User: The target is the putative mRNA interferase YoeB from Bacteroidota: MYNIDFTSYALEDLAKLKKSEPKAFKKVTKLIEELRTHPEMGTGHPKPLGSNRVGEWSRKITDKHRLIYTIDNEQIIVLVISAYGHYDDK

The starting binder is an antibody Fv: VH: EVQLVQSGAEVKKPGSSVKVSCKASGYTFTNHFISWVRQAPGQGLEWMGEINPDSGNTYYAQKFQGRVTITADESTSTAYMELSSLRSEDTAVYYCARDFDEIPLGFAYWGQGTLVTVSS VL: NFMLTQPHSVSESPGKTVTISCTRSSGSTINIFLQWYQQRPGSAPTTVIYRASIRSSGVPDRFSGSIDSSSNSASLTISGLKTEDEADYYCQSYDFSSLSHVFGGGTKLTVL

Structure prediction before any mutation:
Amino acid sequence: MYNIDFTSYALEDLAKLKKSEPKAFKKVTKLIEELRTHPEMGTGHPKPLGSNRVGEWSRKITDKHRLIYTIDNEQIIVLVISAYGHYDDK
Amino acid sequence: EVQLVQSGAEVKKPGSSVKVSCKASGYTFTNHFISWVRQAPGQGLEWMGEINPDSGNTYYAQKFQGRVTITADESTSTAYMELSSLRSEDTAVYYCARDFDEIPLGFAYWGQGTLVTVSS
Amino acid sequence: NFMLTQPHSVSESPGKTVTISCTRSSGSTINIFLQWYQQRPGSAPTTVIYRASIRSSGVPDRFSGSIDSSSNSASLTISGLKTEDEADYYCQSYDFSSLSHVFGGGTKLTVL
């Protein structure tokens, strides 16, 4: 099983979802639970990102929000980078 | 000044229900989660559940799922916790607690506590 | 669900320094969204540290908090101990997988 780590940025994003968007919050917690066992497959259309985000992965939380994370298969760690907003909007 | 003022102590029989109130003041009631935390005599703190008064959305600890109901009344700025099918093990002090500004992941303010005694 | 483990009790003399640990169970890493609460006998808890290291308003600067990722633990450190610091201390964090707040078992601090 993967150990799940969070950046401070990701934790603030999750807190924002919990407060303001309970449906998105429940969705992202299910996605995070999947990351423990299968970070490259499952719900939310997991896909690797390219260009200036090589090494990062994306899953859809809602139309507005994406879960962004990295996978370290040698140390068996997933790092959640962000959970609010859409990476294409930047 | 943020204040959480709870209803008075109660003595209940096994199998009955109790409803404890928590009246909030000093802030906008709908902007903050209210949690309920209990403490049995000589024991630690145990989180029971919480409500977002803005949406009415609730989260419950698995241990209390099906026995606890948390509600909020915006017009009186009051949260309620009702625990049903009481047993002697439910004898405890029950606290309400409010979250942090913008961070619903912990408790910034606490009520004074309400002793509920369950005895036959 | 993760668990938070604290020592059952600690004791130290006035003027000294004590550290209370809070260790998160394996399978998830401890993070900065961790709080410390003080509960004096017969009283409601009060929040002393939030976000692992930030003191709540009115809390003396002799209270400090930290995280050690290598041991998966947080620490509450109280320097210059006073008899008024005698209390139970609880850590708490949020579990995103169970949508629940989790308390440590609590630590009784005795100041002798």

Where does it sit on the target?

Advisor: It covers a mostly helical face, where target Leu11, Leu14 and Phe25 form a hydrophobic patch beside Lys18, Lys19 and Lys26, and it reaches a strand at target Asn3 and Asp5. All structures and outcomes here are predictions from modeled complexes, not measurements. Numbering is sequential along each chain, and antibody residues are marked heavy or light.

User: What does light Tyr94 to Ile do?

Advisor: This CDR-L3 tyrosine rests against target Lys18 and Phe25. Computed binding goes down, so the starting design remains the current lead. Isoleucine only grazes Lys18, the pose shifts, and hydrogen bonds to target Asn3 and Arg36 disappear. The shorter side chain probably cannot fill the ring's place.

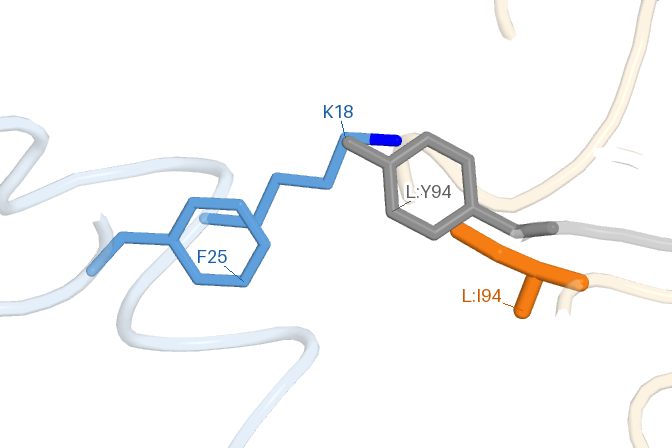
Light Tyr94 to Ile near target Lys18 and Phe25, with the old side chain gray, the new one orange and target residues blue. The close-ups each come from a single predicted structure, whose polar contacts are dashed; the text follows the consensus of the predictions, so the two can differ.

User: And heavy Asn57 to Tyr?

Advisor: The asparagine, in CDR-H2, lies against target Pro22. The predicted effect is positive, and this mutant becomes the current lead. Tyrosine keeps that contact and also reaches target Lys26. A larger side chain may cover this surface better, though the new contact need not be the cause.

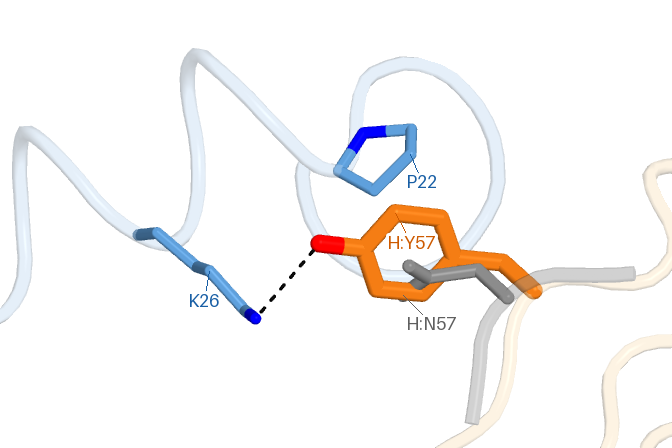
Heavy Asn57 to Tyr, with target Pro22 and Lys26.

User: How about light Thr29 to Ser?

Advisor: In the current lead, this CDR-L1 threonine hydrogen-bonds to target Asp5. Computed binding holds about level, and threonine stays. Serine bonds to both target Asn3 and Asp5, suggesting that either small hydroxyl side chain suits this strand.

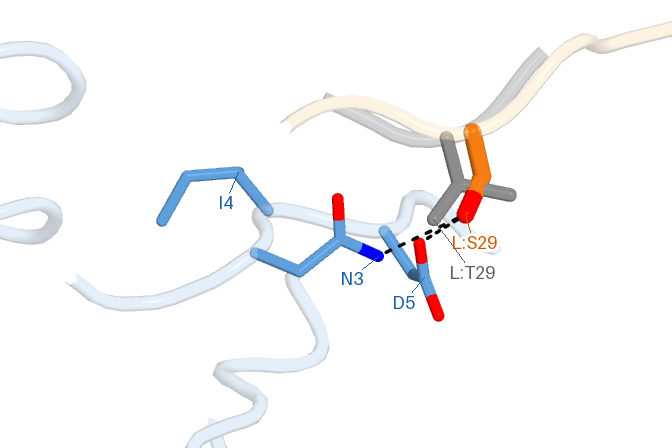
Light Thr29 to Ser, with target Asn3, Ile4 and Asp5.

User: Heavy Ile103 to Phe?

Advisor: This CDR-H3 isoleucine just brushes target Ala15. The predicted effect is neutral, so the mutation is dropped. Phenylalanine finds no lasting contact, which may be why its bulk adds nothing.

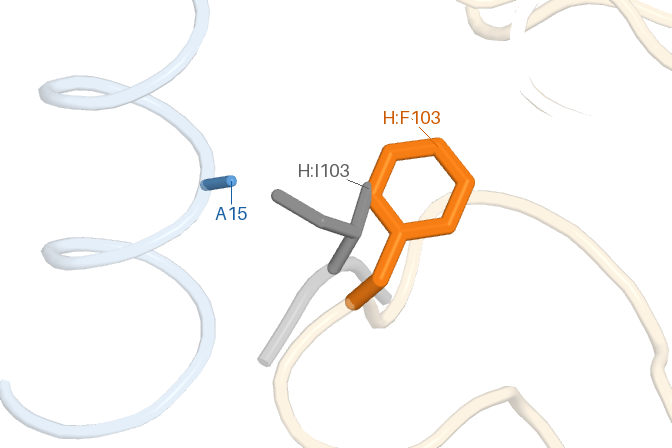
Heavy Ile103 to Phe, with target Ala15.

User: What about heavy Ser55 to Asn, light Ile32 to Glu and light Phe33 to Ser together?

Advisor: Heavy Ser55 in CDR-H2 and light Ile32 in CDR-L1 have no stable target contact, while light Phe33 touches target Leu11. The combination is expected to enhance affinity, and all three enter the current lead.

Light Glu32 hydrogen-bonds to target Ser8 and lies against it and Leu11. Light Ser33 still meets Leu11, and heavy Asn55 skims target Lys19 and Pro22. Elsewhere, light Ser97 gains a hydrogen bond to target Glu33, while heavy Tyr57 leaves target Lys26 and light Thr29 loses its bond to target Asp5. The new polar contacts may help, but no single mutation can take the credit.

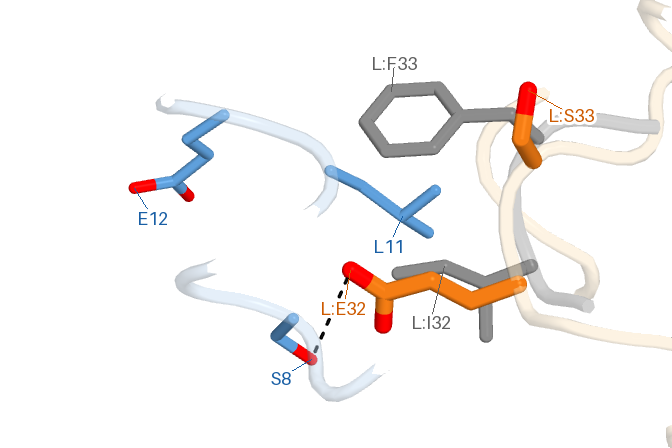
Light Ile32 to Glu and Phe33 to Ser, with target Ser8, Leu11 and Glu12.

User: What happens with light Ser28 to Gly?

Advisor: This CDR-L1 serine hydrogen-bonds through its backbone to target Asn3. Expected affinity is about the same, and serine stays. Glycine has only faint contact with target Asn3, Ile4 and Arg36, so that bond appears dispensable.

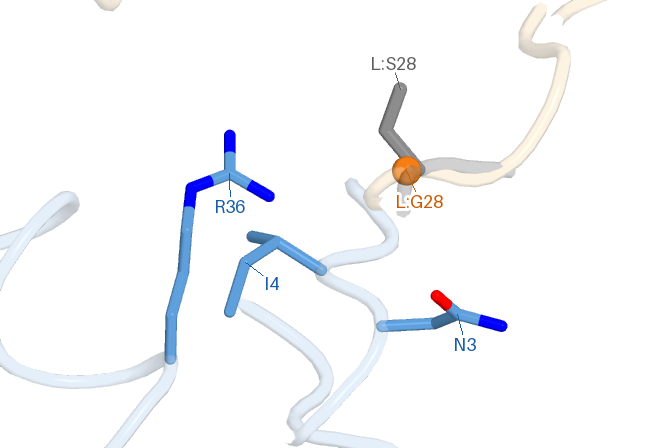
Light Ser28 to Gly, with target Asn3, Ile4 and Arg36.

User: And heavy Pro104 to Arg?

Advisor: The CDR-H3 proline sits against target Ala15 and Lys18, with its backbone hydrogen-bonded to Lys18. Computed binding goes up, making this the current lead. Arginine itself has no persistent target contact. However, heavy Ile103 now meets target Lys16 and Lys19, and heavy Tyr59 meets Lys18. Light Arg51 loses its salt bridge to target Glu12, and light Ser97 a hydrogen bond to target Arg36. Removing the rigid proline may let the loop settle more favorably.

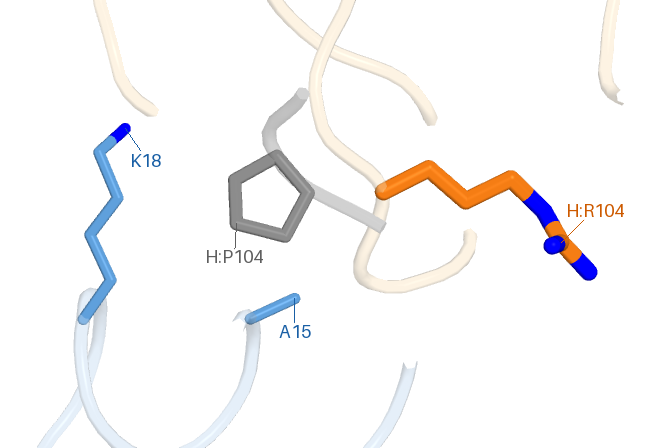
Heavy Pro104 to Arg, with target Ala15 and Lys18.

User: Heavy Tyr57 to Phe?

Advisor: The tyrosine now lies against target Pro22 and Lys26 and hydrogen-bonds to the lysine. Computed binding hardly moves, so tyrosine remains. Phenylalanine keeps only Pro22, implying that the Lys26 contact contributes little.

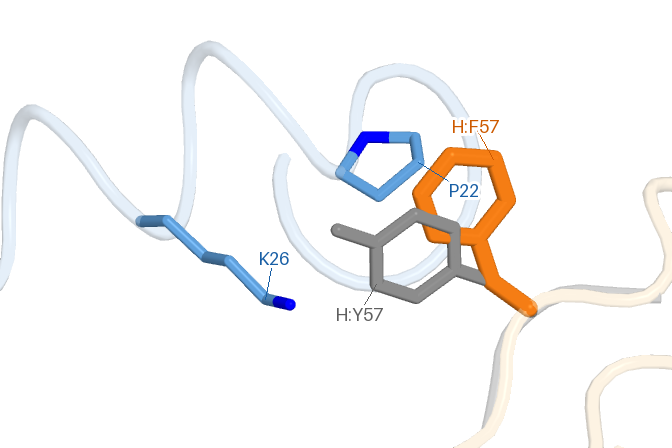
Heavy Tyr57 to Phe, with target Pro22 and Lys26.

User: What about light Glu32 to Asp?

Advisor: Glutamate touches target Ser8 and hydrogen-bonds to it. The predicted effect is neutral, and glutamate stays. Aspartate preserves the bond, while the light Ser28 backbone gains one to target Asn3. Either length of acidic side chain seems adequate.

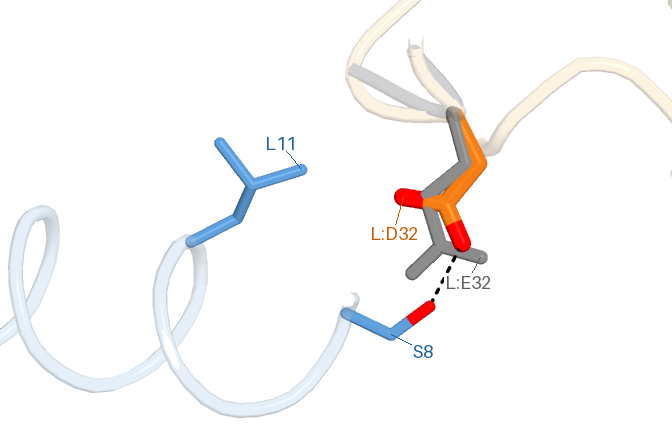
Light Glu32 to Asp, with target Ser8 and Leu11.

User: And heavy Tyr57 to Glu?

Advisor: This replaces the ring that contacts target Pro22 and Lys26. Predicted affinity is essentially unchanged, and the current lead stands. Glutamate touches Pro22 and forms a salt bridge with Lys26, while target Lys19 trades contact with heavy Ile103 for heavy Thr30 and Asn52. The position appears to accept quite different chemistries.

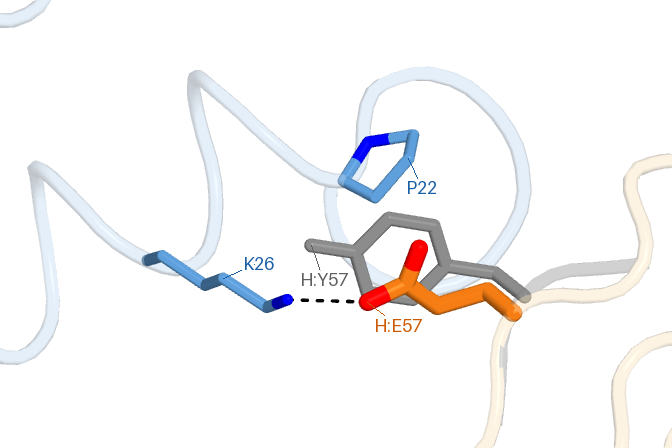
Heavy Tyr57 to Glu, with target Pro22 and Lys26.

User: How does light Tyr94 to Ala fare?

Advisor: The tyrosine still rests on target Lys18 and Phe25. This mutation is expected to reduce affinity greatly and is discarded. Alanine makes no stable contact, and heavy Ile103 leaves target Ala15, Lys16 and Lys19, although the heavy Thr30 backbone gains a bond to Lys19. As with isoleucine, the likely problem is the missing ring, which can support both a lysine's carbon chain and another aromatic.

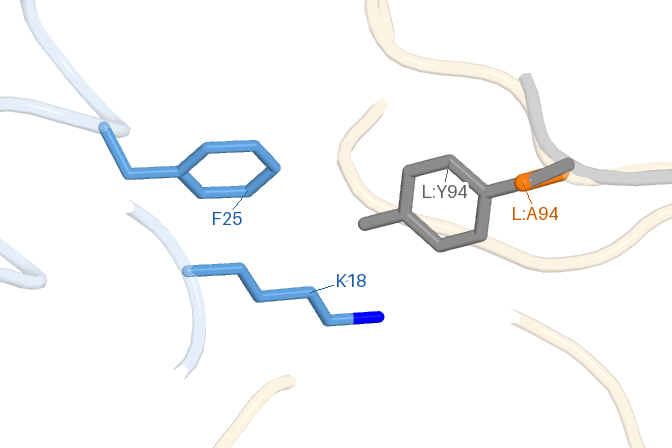
Light Tyr94 to Ala, with target Lys18 and Phe25.

User: Light Gly27 to Tyr?

Advisor: The backbone of this CDR-L1 glycine hydrogen-bonds to target Arg36. Computed binding stays about level, so glycine is kept. Tyrosine lies against target Met1 and Arg36 and forms a backbone-to-backbone hydrogen bond with target Ile4. The contacts do not explain why this brings no gain.

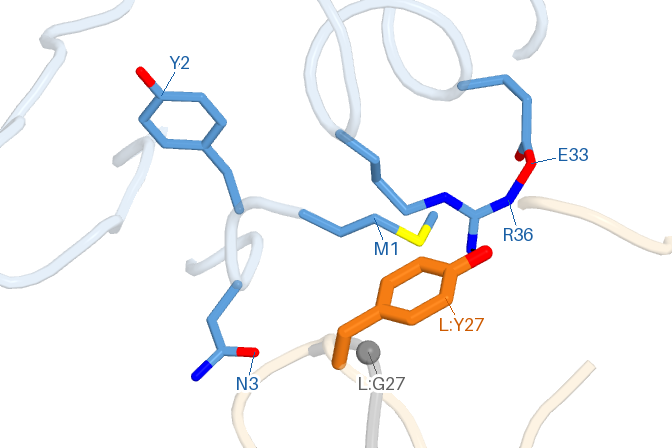
Light Gly27 to Tyr, with target Met1, Tyr2, Asn3, Glu33 and Arg36.

User: What does light His101 to Trp do?

Advisor: This CDR-L3 histidine only grazes target Lys18. The predicted effect is negligible, and histidine stays. Tryptophan makes similarly faint contact, while heavy Glu102 replaces heavy Ile103 against target Ala15, Lys16 and Lys19. CDR-H3 may have more than one workable arrangement.

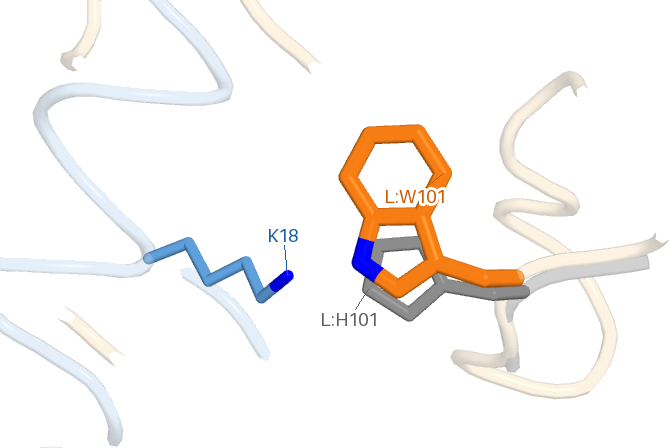
Light His101 to Trp, with target Lys18.

User: And light Ile30 to Asn?

Advisor: This CDR-L1 isoleucine has only marginal contact with target Asp5. Computed binding goes down sharply, and the current lead is retained. Asparagine brushes target Phe6, and heavy Ile103 loses target Ala15, Lys16 and Lys19. The direct contacts do not explain so large a drop. Isoleucine may support the shape of its own loop.

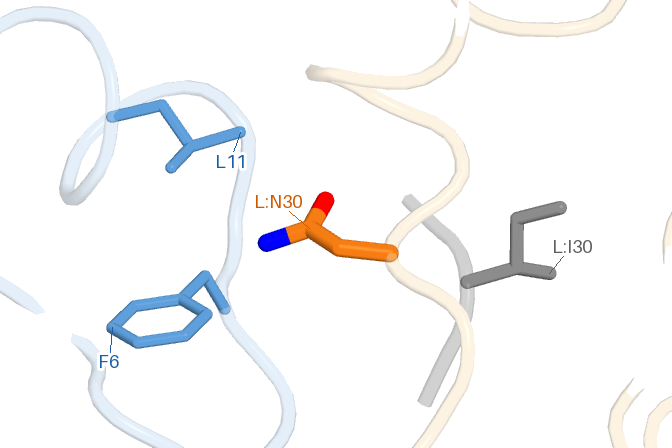
Light Ile30 to Asn, with target Phe6 and Leu11.

User: How about light Glu32 to Arg?

Advisor: The glutamate sits against target Ser8, hydrogen-bonded to it. The predicted effect is strongly negative, so glutamate remains. Arginine merely skims target Ser8 and Leu11. Heavy Tyr59 loses target Lys18, and heavy Ile103 loses target Ala15 and Lys16. Since aspartate is tolerated, this spot probably prefers a carboxylate that accepts the serine's hydrogen bond to a long, positive donor.

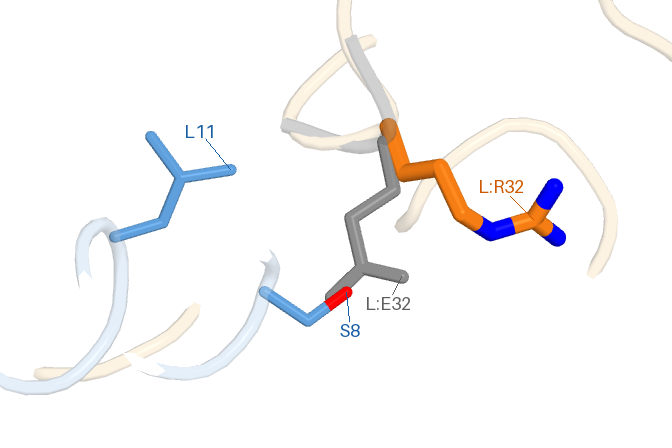
Light Glu32 to Arg, with target Ser8 and Leu11.

User: Which design is best overall?

Advisor: It carries heavy Ser55 to Asn, Asn57 to Tyr and Pro104 to Arg, plus light Ile32 to Glu and Phe33 to Ser. Its computed binding is far above the starting design's, and its interface is predicted with confidence.

Its sequence is: VH: EVQLVQSGAEVKKPGSSVKVSCKASGYTFTNHFISWVRQAPGQGLEWMGEINPDNGYTYYAQKFQGRVTITADESTSTAYMELSSLRSEDTAVYYCARDFDEIRLGFAYWGQGTLVTVSS VL: NFMLTQPHSVSESPGKTVTISCTRSSGSTINESLQWYQQRPGSAPTTVIYRASIRSSGVPDRFSGSIDSSSNSASLTISGLKTEDEADYYCQSYDFSSLSHVFGGGTKLTVL

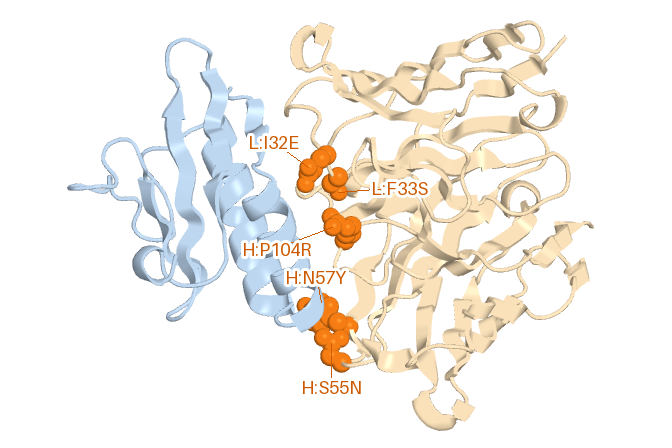
The final complex, with the target pale blue, the binder pale orange and side chains that differ from the start as orange spheres.

User: What does this target want from a binder?

Advisor: The predictions favor a large aromatic at light 94 against target Lys18 and Phe25, an acidic residue at light 32 beside target Ser8, and hydrophobic isoleucine at light 30. Heavy 57 takes Tyr, Phe or Glu about equally, and heavy 104 does better with Arg than Pro, probably indirectly.

Other modeled contacts are untested by mutation. Light Phe96 and Leu99 cover the hydrophobic patch, heavy Glu50 pairs with target Lys18, and heavy Phe33 lies against target Lys18 and Lys19.

The predictions argue against shrinking light 94, making light 30 polar or reversing the charge at light 32. Extra contacts along the target's N-terminal strand bring no computed gain.